The target is a head decoration protein from Actinomycetes.

Target sequence: MPVMEGTRGLKEARGEYDFAVDGGAVGTIVLRSAPGDSNGNDIPNGSLIMGGYIEVDTIPTSGGAATIAVASEGAGDLQTAAAISGPPWSTTGRKAITPVFTAATGVKTTARRNLAIAVATAALTAGKFRVVVFYR

Starting minibinder: SNMSEEEKREFKRFFKEALEQIRKKGIKSKEEAYKLIAENKVDLPERLMMYVAEFLYSLADKSFEEIIEDIERVIS

Predicted structure:
């Protein structure tokens, strides 16, 4: 059984968004750390992000055709900008992010990075969700 | 492995279901297999998601056929 027993050391970063706390202005919103999380939303320099998920608690809303992207190292690298009227935003529950568990699709950090969203086109007026990534 | 006995059973169950879907859909590439597995794993407890991620990463240099064989070993 190759490598399954030796595969230790994946780490987790979590970022949280809640409109009631964070607002919904167009632009970049750095996600907040969860209380008690030892790493919070920080990802060390030189990490490989290789999987994760978005979990939507309250579907985001807007007065217009807002889009949300999710980023750490570069714009939209965890989730390209998507309209709130469609996936991954338009239903509750967990949704997979890009990247998907390989070095070829991983995101390599070149500095200490946070998890962030970019709101575009129109401001959000509601929403609550979290982003969780796995890295080594 | 640091998985509990319950986690091992759920890990095996997850890959058994994934393999059934891979075969039913006629998937023949590891990229498509990994995408299916990534979509299926979102309902797992977080620790199992991490074990699945580590398992798939460990297979990154293997052929599709070798990956299927390793999955078959896990579920046997």
């Amino acid at each position: 059984m190759p490598v399954m027993e030796g595969t230790r050391g994946l780490k987790e970063a979590r970022g949280e968004y809640d409109f009631a706390v964070d607002g919904g202005a167009v632009g970049t919103i750095v996600l907040r750390s969860a209380p008690g999380d030892s790493n919070g939303n920080d990802i060390p320099n030189g990490s490989l992000i290789m999987g994760g998920y978005i979990e939507v608690d309250t579907i985001p809303t807007s007065g217009g055709a807002a889009t949300i992207a999710v980023a750490s190292e570069g714009a939209g690298d965890l989730q390209t900008a998507a309209a709130i009227s469609g996936p991954p935003w338009s239903t509750t529950g967990r949704k997979a992010i890009t990247p998907v568990f390989t070095a070829a699709t991983g995101v390599k950090t070149t500095a200490r990075r946070n998890l962030a969203i970019a709101v575009a086109t129109a401001a959000l007026t509601a929403g609550k969700f979290r982003v969780v990534v796995f890295y080594r | 492995s640091n998985m509990s006995e319950e986690e091992k059973r759920e890990f095996k169950r997850f890959f058994k279901e994934a393999l059934e879907q891979i075969r039913k859909k006629g998937i023949k590439s590891k990229e498509e297999a990994y995408k299916l597995i990534a979509e299926n794993k979102v309902d797992l407890p977080e620790r199992l998601m991490m074990y699945v991620a580590e398992f798939l990463y460990s297979l990154a240099d293997k052929s599709f056929e070798e990956i299927i064989e390793d999955i078959e070993r896990v579920i046997s």

Every structure and binding outcome here is a computed prediction, not a measurement.

## Mutant 1: Phe11Tyr, Tyr51Pro, Ala53Gly

The binder's Phe11 sits in helix 1, and its Tyr51 and Ala53 in helix 3. Their contacts are unknown, since the starting design has no reliable placement on the target. What's the call on these changes: keep, cut or indifferent?

Result: Cut; predicted binding worsens, and the start remains the incumbent. Placement is still uncertain, so contacts explain nothing, though proline and glycine both tend to destabilize helices.

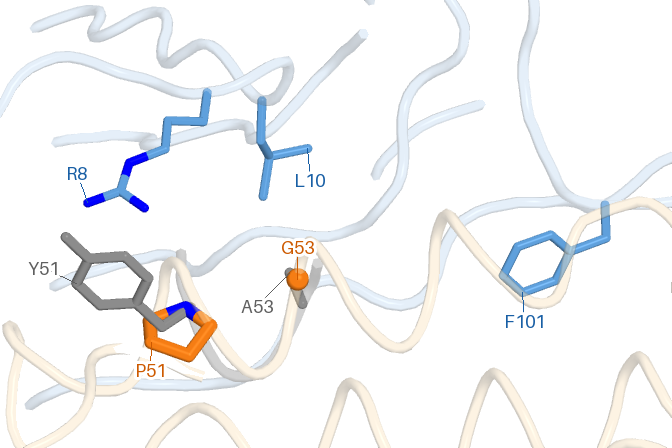
Ala53Gly and Tyr51Pro with target Arg8, Leu10 and Phe101; old side chains are gray, new ones orange and target residues blue. Only one of the repeated predictions is pictured each time, with dashes for its possible hydrogen bonds; the text follows the consensus of the predictions, so the two can differ.

## Mutant 2: Met49Gln

Binder Met49, in helix 3, also has no assignable partners. With Met49Gln, is binding tightened or loosened?

Result: Loosened, by the look of the prediction, so methionine stays. The binder still finds no clear seat, but the position may prefer a nonpolar side chain to an amide.

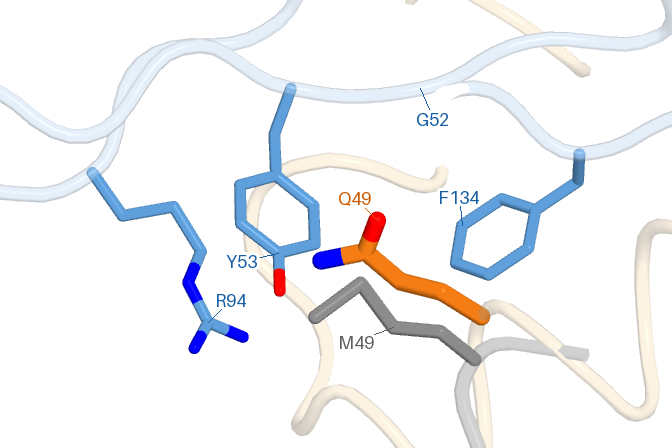
Met49Gln with target Gly52, Tyr53, Arg94 and Phe134.

## Mutant 3: Asp70Glu

Binder Asp70 lies in helix 4, its contacts likewise unknown. Does Asp70Glu, which keeps the charge and adds a carbon, weaken or strengthen the grip?

Result: It strengthens the predicted grip, and this mutant becomes the incumbent. The binder now settles into a definite position, yet its Glu70 only grazes target Pro2, which hardly explains the gain.

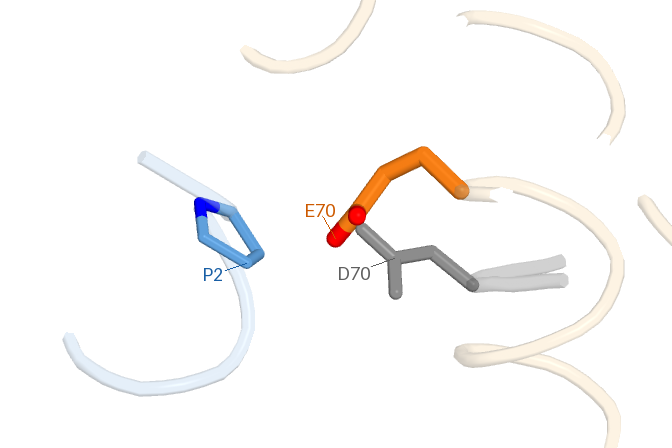
Asp70Glu with target Pro2.

## Mutant 4: Lys30Arg, Glu31Pro, Val42Ala

In binder helix 2, Lys30 brushes target Phe101, Glu31 rests on target Thr102, and Val42 lies against target Arg94 and Ala96. With these changes, does the binder become less sticky?

Result: Yes, far less sticky in the prediction, and the mutant is dropped. It loses its defined placement. Proline may disturb the helix and alanine may leave a gap, but their effects cannot be separated.

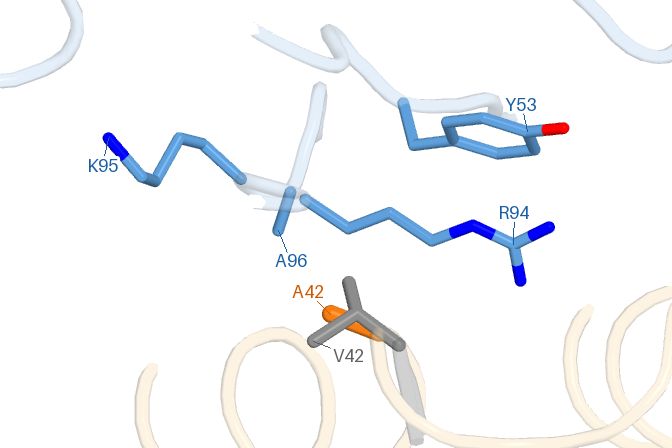
Val42Ala, overlaid on the earlier design's pose, with target Tyr53, Arg94, Lys95 and Ala96.

## Mutant 5: Ser29Thr, Pro45Ser, Tyr57Met

The binder's loop residues Ser29 and Pro45 make no consistent contact, while its Tyr57, in helix 3, covers target Leu48, Met50 and Thr105. Keep, cut or indifferent?

Result: Cut; computed binding worsens sharply, and the binder again cannot be placed reliably. Losing a broad aromatic ring is a plausible cause, as is loosening a loop that proline holds stiff.

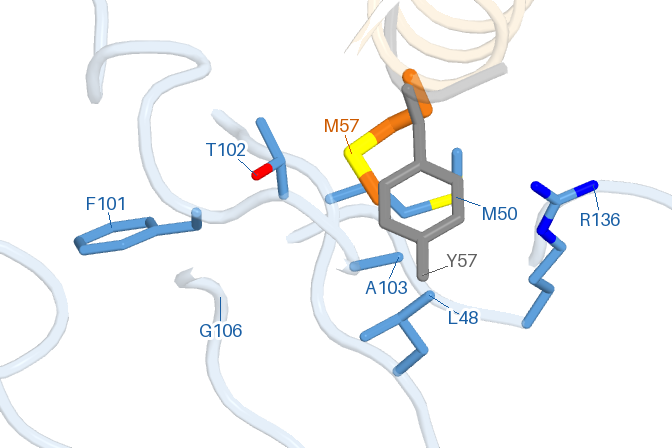
Tyr57Met with target Leu48, Met50, Phe101, Thr102 and Arg136.

## Mutant 6: Lys41His, Met49Leu, Ser58Asp

Binder Lys41, in helix 2, just reaches target Ile97. In binder helix 3, Met49 sits against target Tyr53 and Phe134, and Ser58 has no regular partner. Do these changes tighten or loosen binding?

Result: They tighten it greatly in the model, giving a new incumbent. The binder shifts: its His41 meets target Phe101, its Leu49 keeps methionine's partners, and its Asp58 forms a salt bridge with target Arg8. Binder Tyr34, Ala38 and Val42 pick up target Thr102, Val100 and Tyr53, respectively. Broader packing and the charge pair probably help, though no change is isolated.

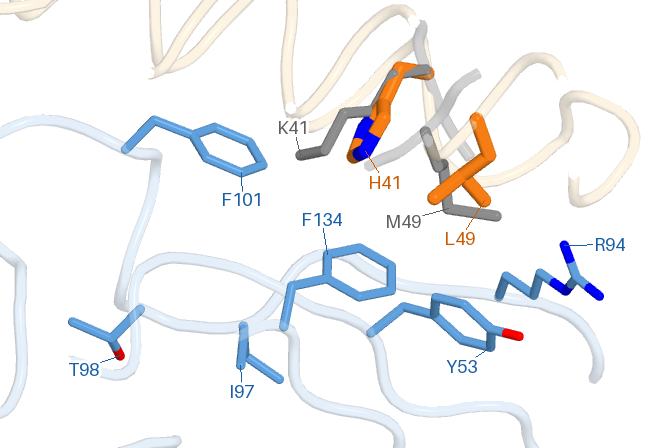
Met49Leu and Lys41His with target Tyr53, Ile97, Phe101 and Phe134.

## Mutant 7: Glu54Gln

Binder Glu54, in helix 3, leans on target Thr7. Does Glu54Gln weaken or strengthen the grip?

Result: It weakens the predicted grip severely, so glutamate stays. No dependable placement survives. Because glutamine has nearly the same shape, the negative charge is probably what matters.

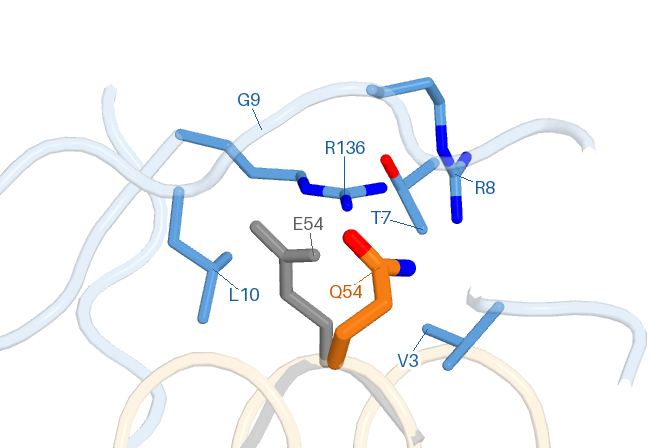
Glu54Gln, overlaid on the earlier design's pose, with target Thr7, Arg8 and Arg136.

## Mutant 8: Phe11Ile, Val42Tyr, Asp43Gln

Binder Phe11 has no lasting contact. In binder helix 2, Val42 touches target Tyr53, Arg94 and Ala96 and makes a backbone hydrogen bond to that arginine, which Asp43 skims. Is this mutant less sticky?

Result: Yes, it is predicted to be much less sticky, and the incumbent stands. Binder Tyr42 keeps valine's contacts and adds a hydrogen bond to the backbone of target Gly52, while contacts at the other changed positions hold steady. Nothing there clearly explains the loss, and an added hydrogen bond evidently guarantees little.

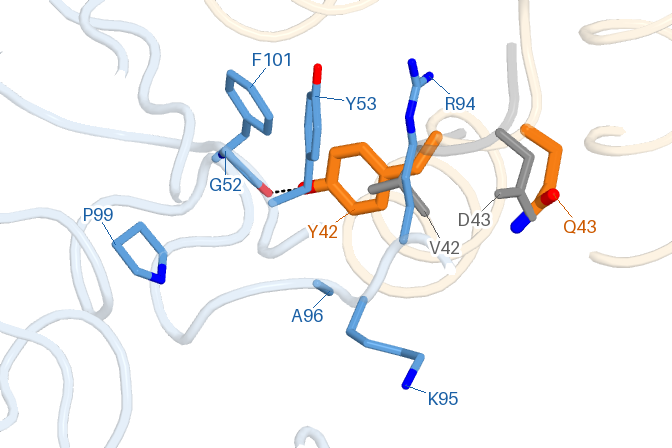
Val42Tyr and Asp43Gln with target Gly52, Tyr53, Arg94 and Ala96.

## Mutant 9: Leu49Met

Binder Leu49 nestles against target Tyr53 and Phe134, and Leu49Met restores the original residue. What's the call: keep, cut or indifferent?

Result: Keep; predicted binding improves, making this the incumbent. Methionine touches the same rings, perhaps fitting them better with its flexible, unbranched chain. Binder Met50 gains target Lys11, and binder Tyr57 and Ala60 gain target Thr102, while binder Val42 leaves target Tyr53. Mutant 6's gain therefore seems to come from Lys41His, Ser58Asp or both.

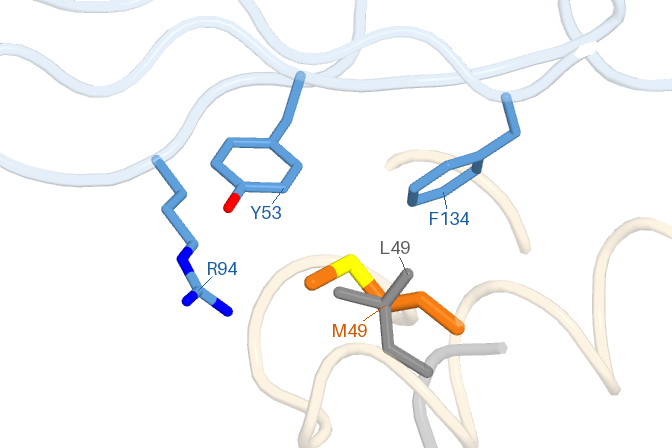
Leu49Met with target Tyr53, Arg94 and Phe134.

## Mutant 10: Ala38Leu, Val42Leu, Leu56Val

Binder Ala38, in helix 2, tucks against target Val100 and Phe101, and binder Val42 against target Arg94 and Ala96. Binder Leu56 meets target Phe101 from helix 3. With these changes, is binding tightened or loosened?

Result: Greatly loosened, going by the prediction, so none is kept. Binder Leu38 touches target Thr98 instead, Leu42 adds target Tyr53 and Lys95, and Val56 scarcely reaches target Phe101. The backbone hydrogen bonds to target Arg94 vanish, suggesting that extra bulk may displace helix 2.

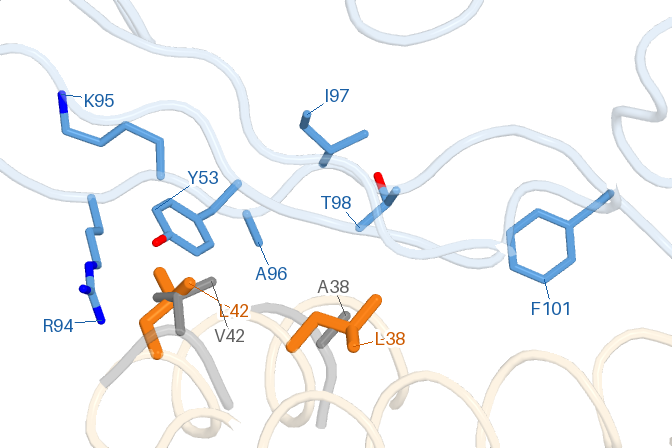
Val42Leu and Ala38Leu with target Tyr53, Arg94, Ala96, Thr98 and Phe101.

## Mutant 11: Leu44Glu, Glu46Tyr, Ala53Met

The backbone of binder loop residue Leu44 hydrogen-bonds to target Arg94. In binder helix 3, Glu46 forms a salt bridge with target Arg14 and a hydrogen bond with target Tyr53, while Ala53 touches target Phe101. Do these changes weaken or strengthen the grip?

Result: They weaken the modelled grip considerably and are discarded. Binder Glu44 loses the backbone bond, and Tyr46 trades its predecessor's partners for a hydrogen bond to target Glu12. Binder Met53 adds target Phe134, but binder Met49 loses it. The missing polar links may be to blame.

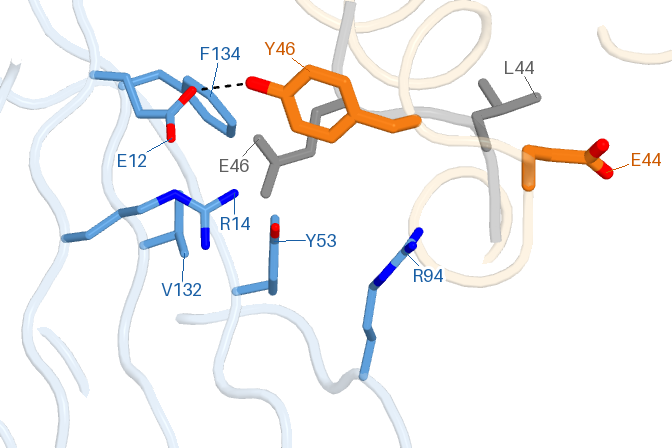
Glu46Tyr and Leu44Glu with target Glu12, Arg14, Tyr53 and Arg94.

## Mutant 12: Ala38Arg, Leu56Met, Tyr57Ile

Binder Ala38, Leu56 and Tyr57 all touch target Phe101, and the tyrosine also spans target Leu48, Met50, Thr102 and Arg136. Does replacing them make the binder less sticky?

Result: Yes, far less sticky as computed, and the incumbent holds. Binder Arg38 meets target Ala96, Met56 finds no stable partner, and Ile57 retains only target Met50. Stripping the packing from around target Phe101 is a likely cause.

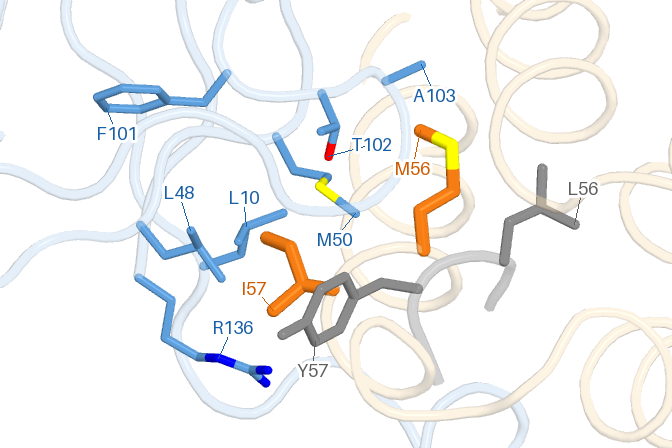
Tyr57Ile and Leu56Met with target Leu48, Met50, Phe101, Thr102 and Arg136.

## Mutant 13: Val42Asp, Leu44Tyr, Ala53Phe

Binder Val42 and Leu44 hold target Arg94 through their backbones, and binder Ala53 abuts target Phe101. Keep, cut or indifferent?

Result: Cut; predicted binding falls steeply. Binder Asp42 hydrogen-bonds to the backbone of target Arg94 but loses valine's packing, and Tyr44 only grazes that arginine. Binder Phe53 reaches target Tyr53, Phe101 and Phe134, yet the binder shifts and its Ala38 and His41 leave target Phe101. The larger ring may be crowding out helix 2.

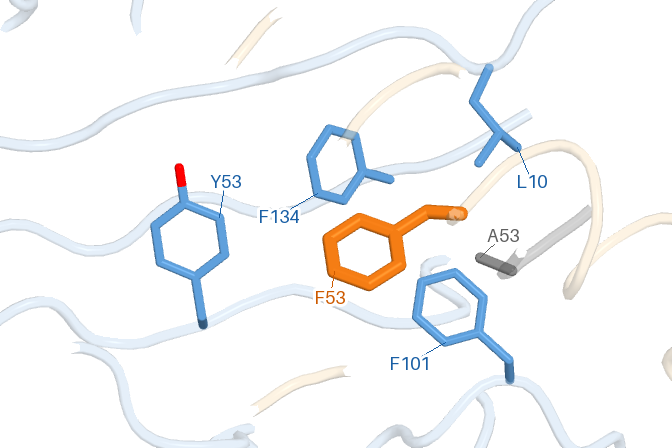
Ala53Phe with target Leu10, Tyr53, Phe101 and Phe134.

## Mutant 14: Leu44Trp, Met49Glu, Ala60Tyr

Binder Leu44 bonds to target Arg94, Met49 lies on target Tyr53 and Phe134, and Ala60, in helix 3, touches target Thr102. Do these changes tighten or loosen binding?

Result: They loosen it markedly in the model and are dropped. Binder Glu49 pairs with target Arg94 but approaches the like charge of target Glu12, and Tyr60 gains target Met50, Phe101 and Ala103. The binder shifts, its Trp44 loses the backbone bond, and its Ala38 and His41 leave target Phe101. Those losses probably outweigh the additions.

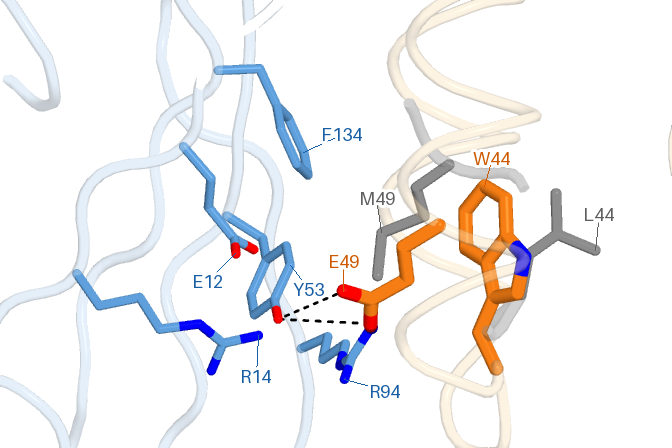
Met49Glu and Leu44Trp with target Glu12, Tyr53, Arg94 and Phe134.

## Mutant 15: Leu56Arg

Binder Leu56 presses against target Phe101. Does Leu56Arg weaken or strengthen the grip?

Result: It greatly weakens the predicted grip, so leucine stays. Arginine still touches the ring, but binder Tyr34, Ala38 and His41 lose target Thr102, Val100 and Phe101, respectively. A long, charged side chain seems to disrupt this largely nonpolar cluster.

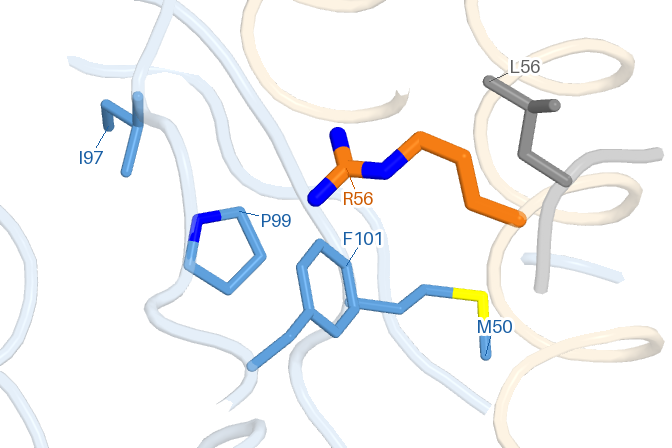
Leu56Arg with target Met50, Ile97, Pro99 and Phe101.

## Mutant 16: Leu56Val

Binder Leu56, still against target Phe101, now becomes a smaller nonpolar residue. With Leu56Val, is the binder less sticky?

Result: Yes, less sticky by prediction, and the change is dropped. Valine keeps the contact, but binder Tyr57 loses target Thr102. Valine's shorter reach and poorer fit in helices may both contribute.

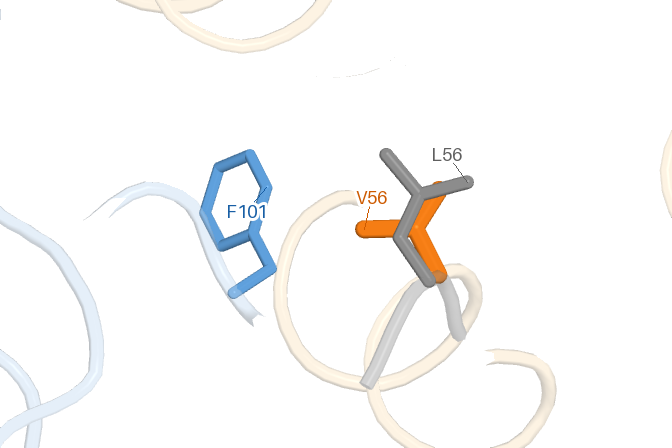
Leu56Val with target Phe101.

## Mutant 17: Glu46Ile

Binder Glu46 bonds to target Arg14 and Tyr53 but sits near the negatively charged target Glu12. What's the call on Glu46Ile: keep, cut or indifferent?

Result: Cut; computed binding worsens. Isoleucine only brushes those residues and target Arg94. The salt bridge and hydrogen bond appear to be worth more than relief from the repulsion.

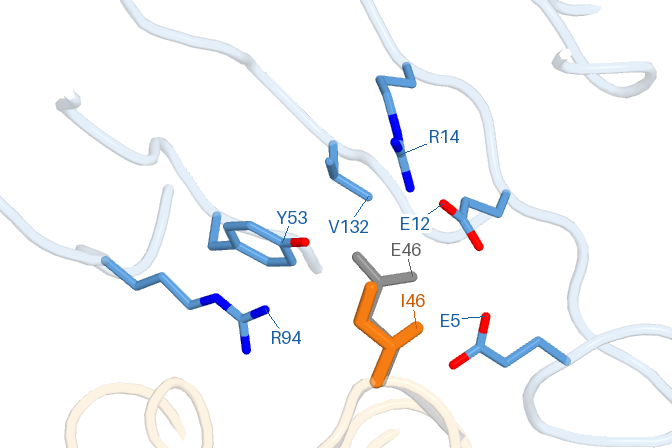
Glu46Ile with target Glu12, Arg14, Tyr53 and Arg94.

## Mutant 18: Ala38Phe

Binder Ala38 fits against target Val100 and Phe101. With Ala38Phe, is binding tightened or loosened?

Result: Loosened, by the look of the model, so alanine stays. The new ring keeps target Phe101 but loses target Val100. Despite some gains elsewhere, binder His41 and Ala53 leave target Phe101, and binder Tyr34 leaves target Thr102. A small residue probably lets helix 2 sit close, consistent with the leucine and arginine mutants.

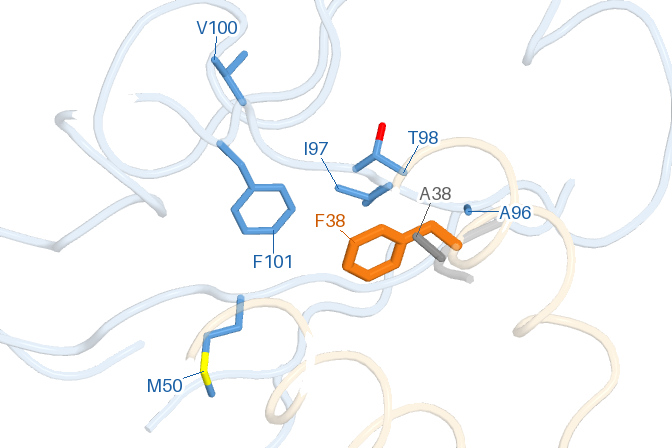
Ala38Phe with target Ala96, Thr98, Val100 and Phe101.

## What this target wants

The best design is mutant 9, which carries Lys41His, Ser58Asp and Asp70Glu and is predicted to bind far better than the start, with a confidently modelled interface.

Final sequence: SNMSEEEKREFKRFFKEALEQIRKKGIKSKEEAYKLIAENHVDLPERLMMYVAEFLYDLADKSFEEIIEEIERVIS

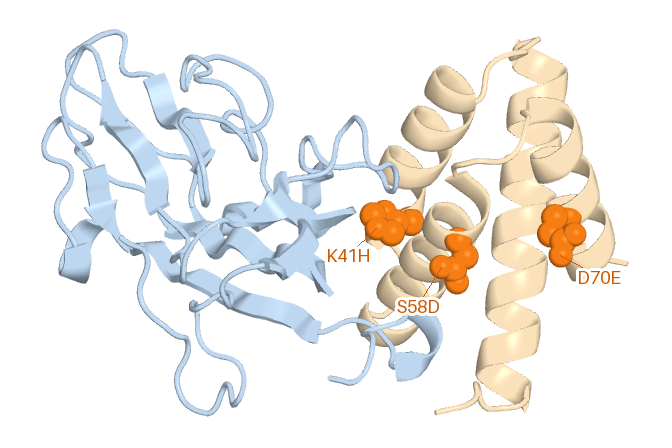
The final complex, with the target pale blue, the binder pale orange and side chains that differ from the start as orange spheres.

The predictions favor a binder that surrounds target Phe101, using Tyr34, Ala38 and His41 from helix 2 and Ala53, Leu56 and Tyr57 from helix 3. Single changes support a small residue at binder position 38 and leucine at 56. The case for a small residue at 53 and an aromatic one at 57 rests on combined changes. Nearby, flexible, nonpolar binder Met49 suits target Tyr53 and Phe134, while binder Met50 covers target Leu10, Lys11 and Phe134.

Around that core, the models favor acidic side chains facing target arginines: binder Glu46 pairs with target Arg14, and in the final complex binder Glu54 and Asp58 pair with target Arg136. Binder Val42 and Leu44 hold target Arg94 through backbone hydrogen bonds.

The predictions argue against removing the charge at binder positions 46 or 54, adding one at 56, or enlarging 38. Less directly, they disfavor replacing valine at 42 or putting proline into a helix. Bulky residues often win new contacts here while predicted binding falls, so preserving the close fit around target Phe101 looks like the better bet.